The target was FlhD from Cupriavidus necator, a transcriptional regulator of flagellar genes. Its binding site combined helical surface with neighbouring loops, and the binder was a nanobody (VHH). All structures were modeled, so every effect on binding is a prediction, not a measurement.

Target sequence: MESSEVLQEIREVNLAYLLLAQRLVRENQVEAMFRLGVSKEIADILAKLTSAQLVKLAASNMVLCRFRFDDHALLSTLTHTAKSHDMQQIHAAILLARQPVESLN

Starting nanobody: EVQLVESGGGLVQPGGSLTLSCAASGFTFSSYWMAWYRQAPGKKRELVAYIETSGTAHYMKSVKGRFTISRDNAKNSVYLQMNSLRAEDTAVYYCAAKLRFSGILYWGQGTLVTVSS

A model of the two together, with the target as the first chain:
Amino acid sequence: MESSEVLQEIREVNLAYLLLAQRLVRENQVEAMFRLGVSKEIADILAKLTSAQLVKLAASNMVLCRFRFDDHALLSTLTHTAKSHDMQQIHAAILLARQPVESLN
Amino acid sequence: EVQLVESGGGLVQPGGSLTLSCAASGFTFSSYWMAWYRQAPGKKRELVAYIETSGTAHYMKSVKGRFTISRDNAKNSVYLQMNSLRAEDTAVYYCAAKLRFSGILYWGQGTLVTVSS
Repeated sequence: MESSEVLQEIREVNLAYLLLAQRLVRENQVEAMFRLGVSKEIADILAKLTSAQLVKLAASNMVLCRFRFDDHALLSTLTHTAKSHDMQQIHAAILLARQPVESLN
Repeated sequence: EVQLVESGGGLVQPGGSLTLSCAASGFTFSSYWMAWYRQAPGKKRELVAYIETSGTAHYMKSVKGRFTISRDNAKNSVYLQMNSLRAEDTAVYYCAAKLRFSGILYWGQGTLVTVSS
């Protein structure tokens, strides 16, 4: 029914994810590699992509970020990084809008 | 039941060396990325180093060249060799485990390292 709207939402999520990933690898590559699970080679590429290239990659019909809610620990990890505050307002809103807690077993 | 138990902390003079150990049980150790974090008084817990399942090691800039992380899958253990210790290395050191694409699933209770003259 709203498949066109869903595709636009997927692209918006993809762009936000790629922008965050790029910022993380530029700020602290080792920590970003650990958090994202990416190799140094991928981190080097991410750091060098232009905004135009990020937008092009984000324009996919597939969600690019990994769905990590296999169990509760994965969800807790996403909130653990933001533990000193509420979850990042944007991330918390996204997670809660889809499911309460996103405790993925 | 999952456990991560750190040991080897203590008091050491600047320039000295110390080896931390973390013994793991209750999960398939060889499938996990292992990390050392540290937390100094009044500061946020920070990553120090991590080691992939392959044995590939990565270090934060502040410790690169002075610290060495290693793992022994037969003993379900991860180690942190700390050389050329500085006062700034004083912290509680924590062992952590995660699957590559997960968040951190398990934490140890920590071991205190104090570097002072």

Numbering is sequential along each chain and follows no antibody scheme. At the start, the target's helical F34 lay among binder residues W33 and A35 of CDR1, Y37 and L47 of the framework, Y50 of CDR2, and K98 and I104 of CDR3. Binder Y50 also met target V30 and M33, and binder H58 rested on M33. Binder K98 and R100 hydrogen-bonded to the target backbone at F34 and G37, respectively, while binder F101 lay against target G37 and R66.

## Mutant 1: positions 56 and 103

Changing T to S at position 56 and G to P at position 103 left predicted affinity about level with the start, which was retained. Neither residue at 56 held a lasting target contact. In CDR3, the proline reached target R68 and F69, but the pose shifted and binder L47, Y50 and M60 lost contacts around target V30, possibly cancelling the gain.

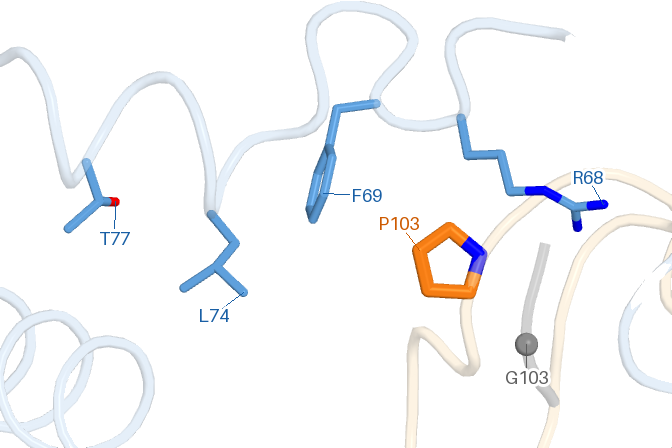
G to P at position 103 beside target R68 and F69, with the old side chain gray, the new one orange and target residues blue. Dashes in these pictures mark polar contacts in a single prediction; only those that persist from model to model count as bonds in the text.

## Mutant 2: positions 50 and 105

With Y to R at position 50 and L to W at position 105, the mutant scored below the start. Binder Y50 had covered target V30, M33 and F34, whereas L105 had no stable partner. The new pose was too uncertain to interpret. A charged arginine may suit that nonpolar patch poorly, but neither change was tested alone.

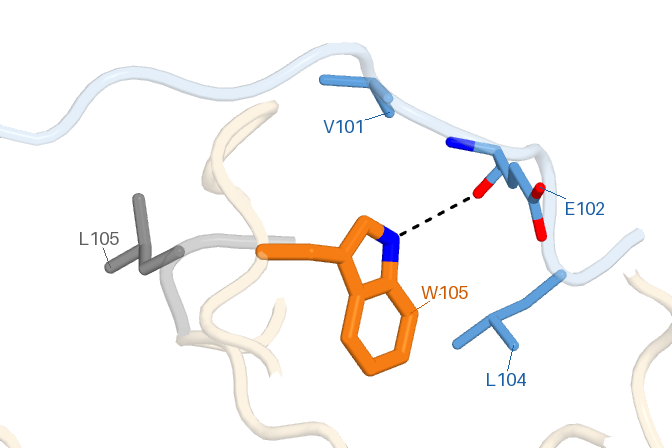
L to W at position 105 near target V101, E102 and L104, with the old binder laid onto the new pose.

## Mutant 3: positions 58 and 104

H to P at position 58, with I to N at position 104, roughly tied with the start and was set aside. In a shifted pose, the proline kept histidine's contact with target M33 and added V30. Binder residue 104 left target F34 for L74, so contacts were redistributed without a predicted benefit.

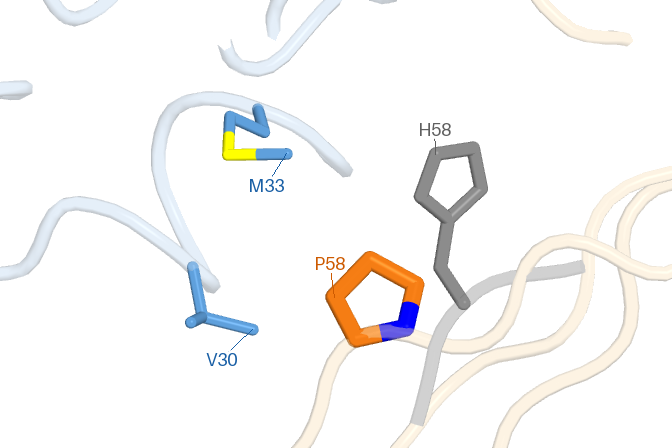
H to P at position 58, with target V30 and M33.

## Mutant 4: position 58

Predicted affinity held steady after H to M at position 58, so the start remained the best design so far. The flexible, nonpolar methionine touched target V30 as well as M33. The pose moved, bringing binder R45 onto target P100 and taking binder M60 off target N28. Simply reaching V30 appeared insufficient.

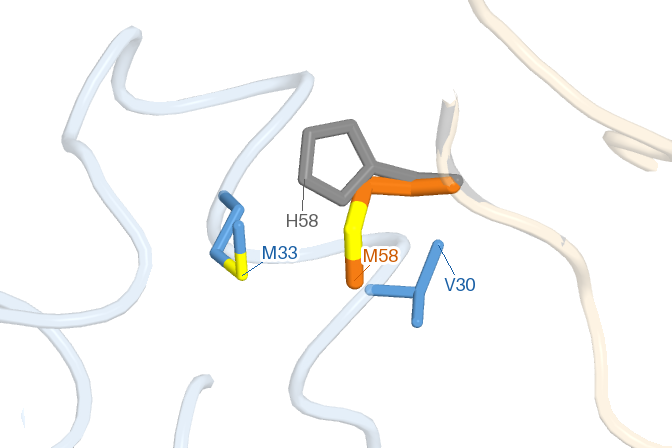
H to M at position 58 beside target V30 and M33, with the old binder overlaid on the new pose.

## Mutant 5: positions 58 and 101

H to S at position 58 and F to H at position 101 together scored about the same as the start and were not kept. The small serine only grazed target V30 and M33. Binder H101 stayed on target G37 and hydrogen-bonded to the L36 backbone, giving up the contacts with R66 and R68. The shifted pose also brought binder L99 and L105 onto target H72, perhaps compensating.

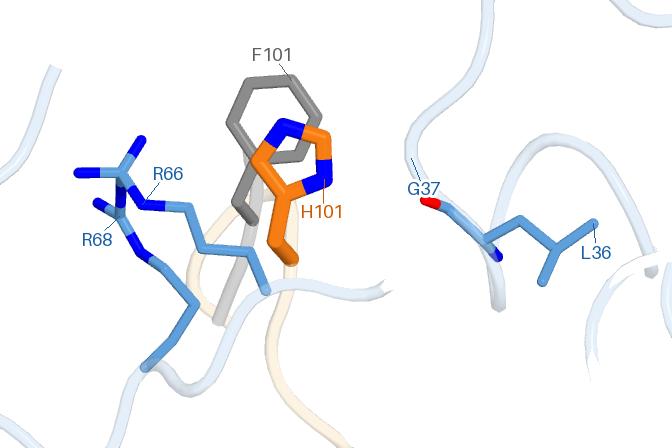
F to H at position 101, with target L36, G37, R66 and R68.

## Mutant 6: position 105

L to Y at position 105 came out ahead in the prediction and became the best design so far. The leucine had made no consistent contact, but the tyrosine settled against target F34. Aromatic rings pack well together, which may explain the gain. The pose also shifted, and binder L47 and I104 left F34, so the pocket around that ring was rearranged.

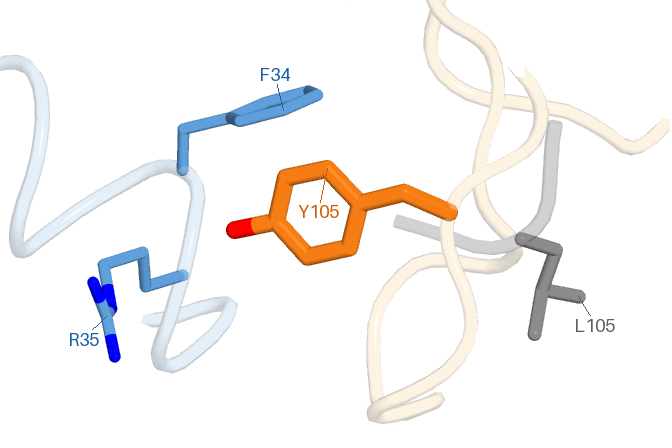
L to Y at position 105 near target F34 and R35, with the old binder superimposed on the new pose.

## Mutant 7: positions 58 and 103

H to F at position 58 and G to P at position 103 raised predicted affinity over mutant 6, and both were carried forward with Y105. Where histidine had met only target M33, phenylalanine spanned V30, M33 and K40 in a shifted pose. Its nonpolar ring plausibly suited those side chains, including lysine's hydrocarbon stem. The proline added packing against target R68 and F69 and may have stiffened CDR3. This comparison alone could not divide the credit.

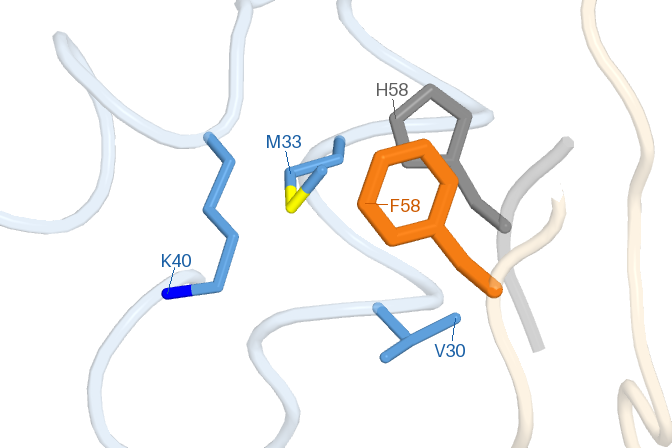
H to F at position 58, with target V30, M33 and K40.

## Mutant 8: position 102

S to G at position 102 scored below mutant 7, the best design so far. The serine had lacked a stable partner, while the glycine's backbone hydrogen-bonded to target R68. Elsewhere, binder L47 lost target V30 and E31, and binder F58 lost V30. That packing may have been worth more than the new bond.

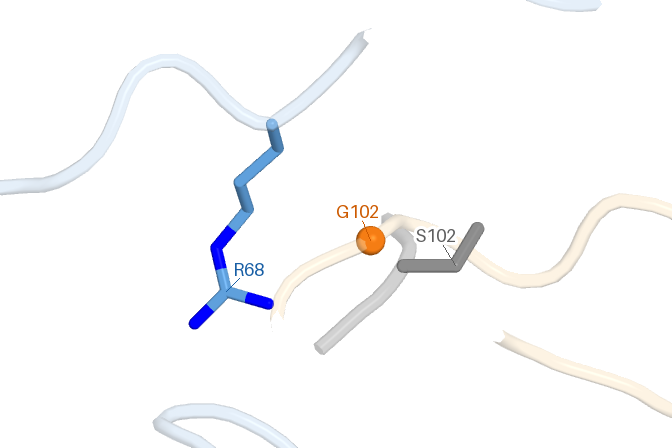
S to G at position 102, with target R68.

## Mutant 9: positions 104 and 105

After I to T at position 104 and Y to L at position 105, predicted affinity fell relative to mutant 7. The threonine hydrogen-bonded to target Q99, against which isoleucine had packed. The leucine kept target F34 and added P100, and binder E1 formed a salt bridge with target R98. These added contacts did not explain the decline.

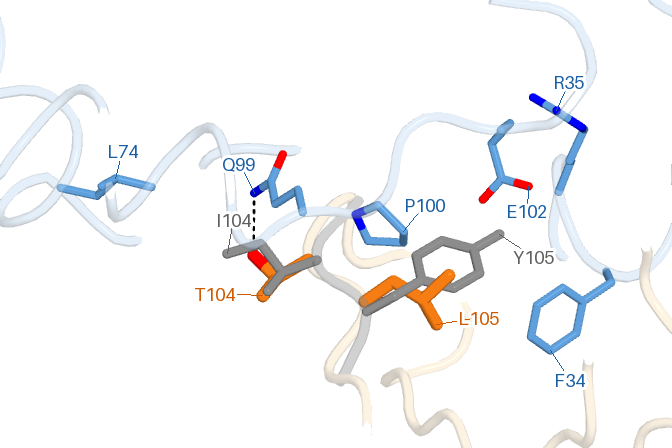
I to T at position 104 and Y to L at position 105, with target F34, Q99 and P100.

## Mutant 10: positions 58 and 101

F to S at position 58, with F to H at position 101, came out far behind mutant 7 in the prediction. The phenylalanines had covered target V30, M33 and K40, and G37 and R66, respectively, and no reliable pose emerged without them. The same serine and histidine had been tolerated in mutant 5, so their cost apparently depended on the surrounding design, which here had F58 to lose.

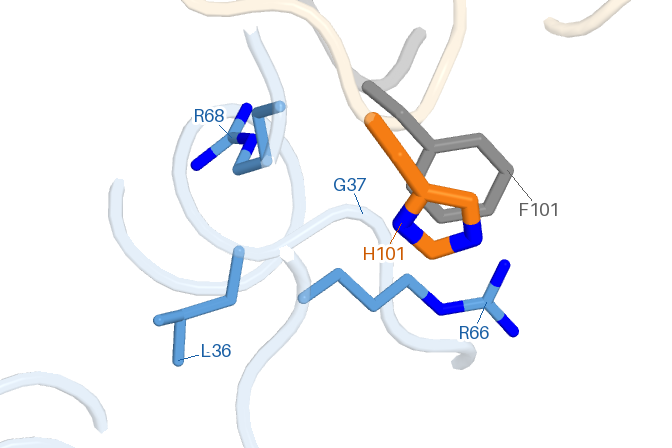
F to H at position 101, shown with target L36, G37, R66 and R68.

## Mutant 11: position 50

Y to L at position 50 lowered predicted affinity compared with mutant 7. Leucine touched the same target residues as tyrosine, V30, M33 and F34, so the local contacts offered little explanation. Losses farther away may have mattered: binder M60 left target N28 and V30, and binder I104 left target Q99.

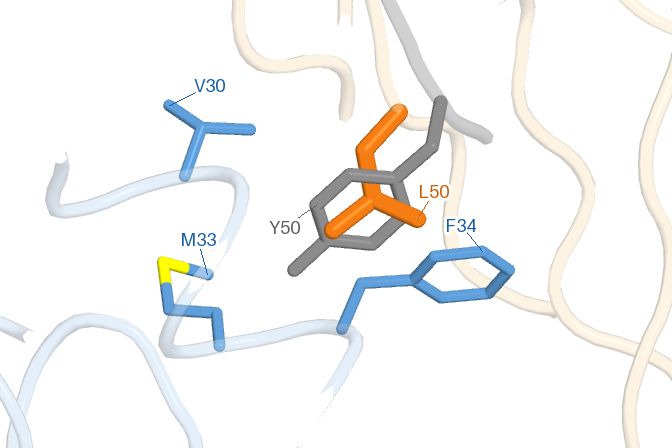
Y to L at position 50, with target V30, M33 and F34.

## Mutant 12: positions 50 and 104

The mutant carrying Y to V at position 50 and I to N at position 104 scored far below the best design so far. It could not be placed with confidence. Valine may have been too short to replace tyrosine over target V30, M33 and F34, though exchanging the isoleucine beside target Q99 for a polar residue could also have contributed.

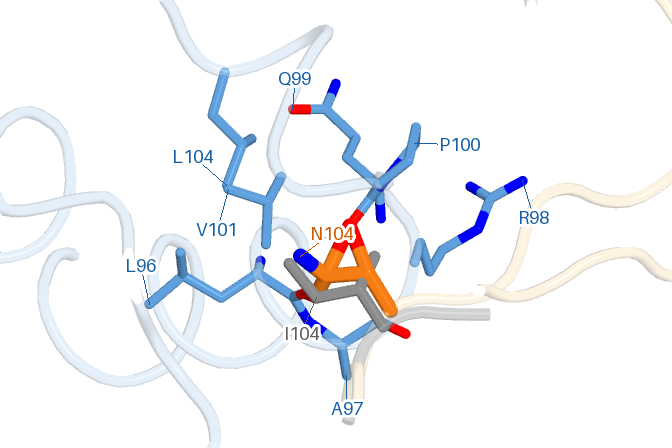
I to N at position 104, with target R98, Q99 and P100.

## Mutant 13: positions 103 and 105

P to G at position 103 and Y to L at position 105 left the prediction about even with mutant 7, which was retained. Glycine traded proline's packing on target R68 and F69 for a backbone-to-backbone hydrogen bond with R68. Leucine stayed on target F34, and its backbone bonded to Q99. This mutant differed from the start only by F58, suggesting that this ring could sustain the predicted gain by itself.

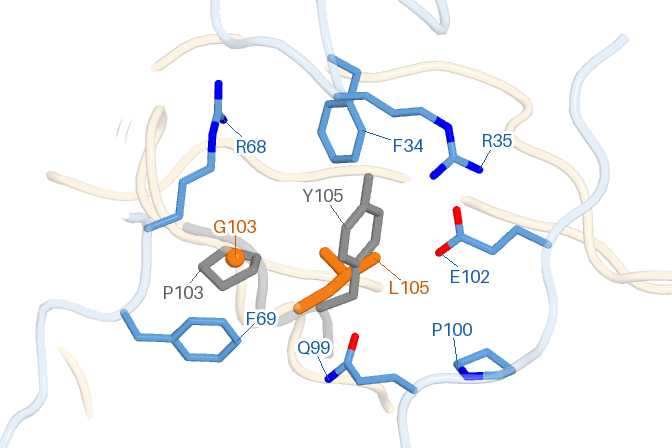
P to G at position 103 and Y to L at position 105, with target F34, R68, F69 and Q99.

## Mutant 14: positions 33 and 103

With W to E at position 33 and P to E at position 103, predicted affinity fell sharply from that of mutant 7. The tryptophan had lain against target F34 and G37, and the proline against R68 and F69. No trustworthy pose remained. Glutamate is costly to bury and probably replaced such packing poorly, but either change could have been responsible.

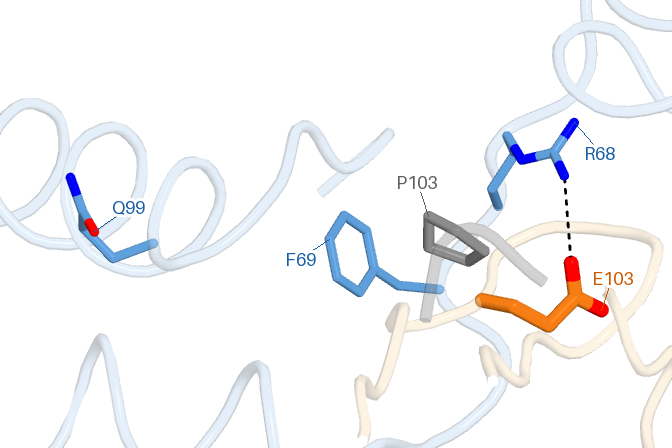
P to E at position 103, with target R68, F69 and Q99.

## Mutant 15: positions 33 and 105

W to R at position 33, paired with Y to L at position 105, scored far below mutant 7. Both original rings had touched target F34, and the new contacts could not be assigned. Since L105 had been tolerated in mutant 13, suspicion fell mainly on losing the tryptophan, although mutant 9 left room for a cost from leucine.

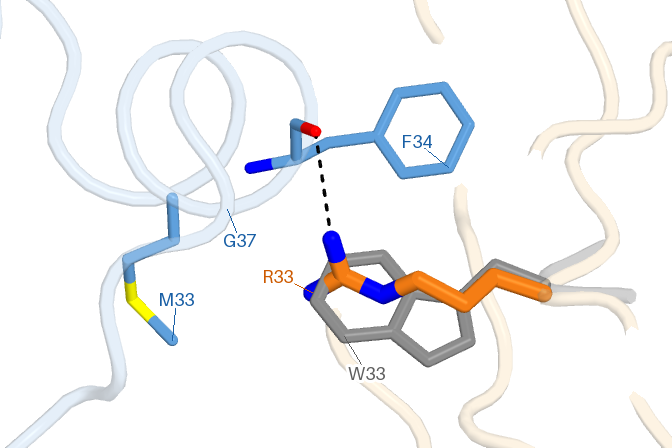
W to R at position 33, with target M33, F34 and G37.

## Mutant 16: positions 33 and 59

W to A at position 33 and Y to F at position 59 put the design far behind mutant 7 in the prediction, with no dependable pose. Binder Y59 had only brushed target V30 and lost just a hydroxyl, whereas alanine removed the broad ring beside target F34 and G37. That missing surface seemed the likelier cause, consistent with the charged replacements at 33.

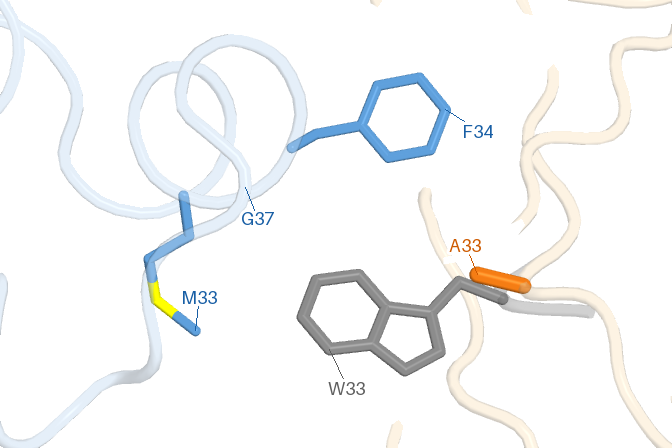
W to A at position 33, with target M33, F34 and G37.

## Mutant 17: positions 59 and 98

Y to L at position 59 and K to Y at position 98 brought a large fall in predicted affinity from mutant 7. Binder Y59 had been peripheral, but K98 had both packed against target F34 and hydrogen-bonded to its backbone. A rigid tyrosine may have been unable to do both jobs, although the uncertain pose and paired changes left this unresolved.

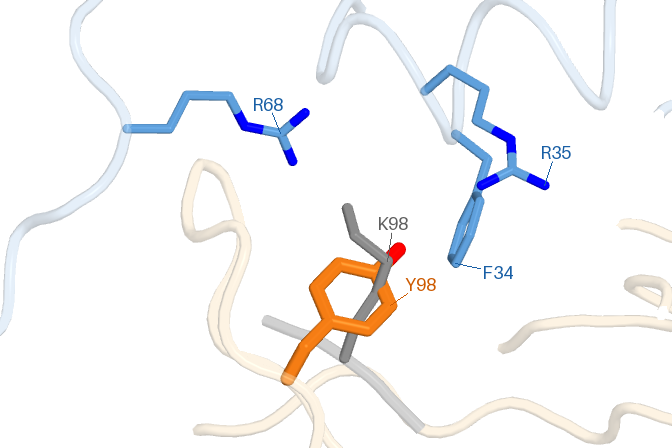
K to Y at position 98, with target F34, R35 and R68.

## Mutant 18: positions 50 and 102

Y to L at position 50 and S to G at position 102 together scored above mutant 7, and both were kept. Leucine held target V30 and F34 but gave up M33, while glycine, replacing a serine with no regular partner, skimmed target R68. Binder M60 lost target N28 and V30, and binder K98 approached the like-charged target R68. These contacts did not explain the gain. Each change had scored below mutant 7 alone, so their effects appeared to depend on each other.

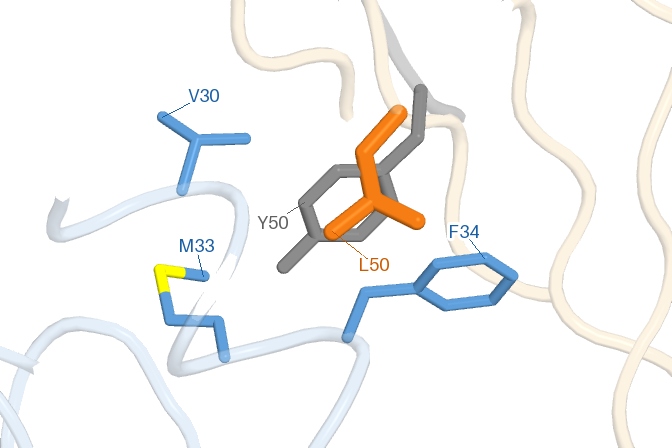
Y to L at position 50, shown with target V30, M33 and F34.

## The resulting design

Mutant 18 was the overall best and came out far ahead of the start in the prediction, with moderate confidence in its modeled interface. It carried Y to L at position 50, H to F at position 58, S to G at position 102, G to P at position 103 and L to Y at position 105.

Final nanobody: EVQLVESGGGLVQPGGSLTLSCAASGFTFSSYWMAWYRQAPGKKRELVALIETSGTAFYMKSVKGRFTISRDNAKNSVYLQMNSLRAEDTAVYYCAAKLRFGPIYYWGQGTLVTVSS

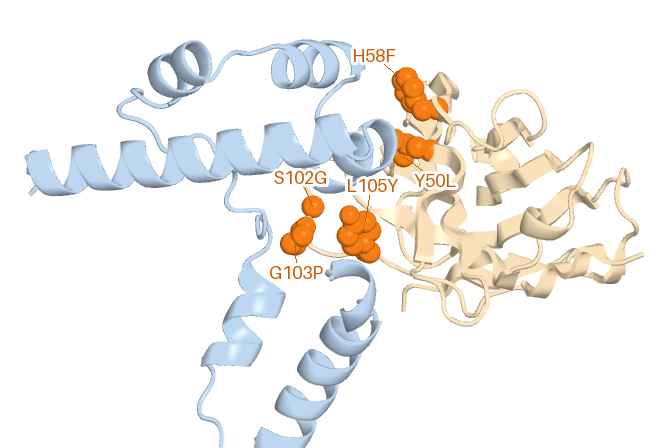
The whole final complex, with the target pale blue, the binder pale orange and side chains that differ from the start as orange spheres.

## What the target wanted

The predictions favored a largely nonpolar pocket around target F34, built from binder W33, A35, Y37, L47, L50, A96, K98 and Y105. A broad aromatic at 33 and a lysine at 98 that reached the target backbone looked worth preserving, though neither was changed alone. Binder R100, never varied, bonded to the backbone of target G37, beside the ring of binder F101.

Over target V30, M33 and K40, the predictions favored phenylalanine at binder position 58, where methionine had brought no gain. Tyrosine helped at 105 and proline fitted at 103, but with F58 present the pair could be reverted at little predicted cost. Leucine at 50 and glycine at 102 were favored only together.

The predictions disfavored combinations that put small or charged residues at 33, arginine or valine at 50, or tyrosine at 98, or that replaced both F58 and F101 with polar residues. Extra hydrogen bonds and salt bridges elsewhere did not reliably raise predicted affinity, and the favored designs kept nonpolar side chains over the target's V30 to F34 stretch.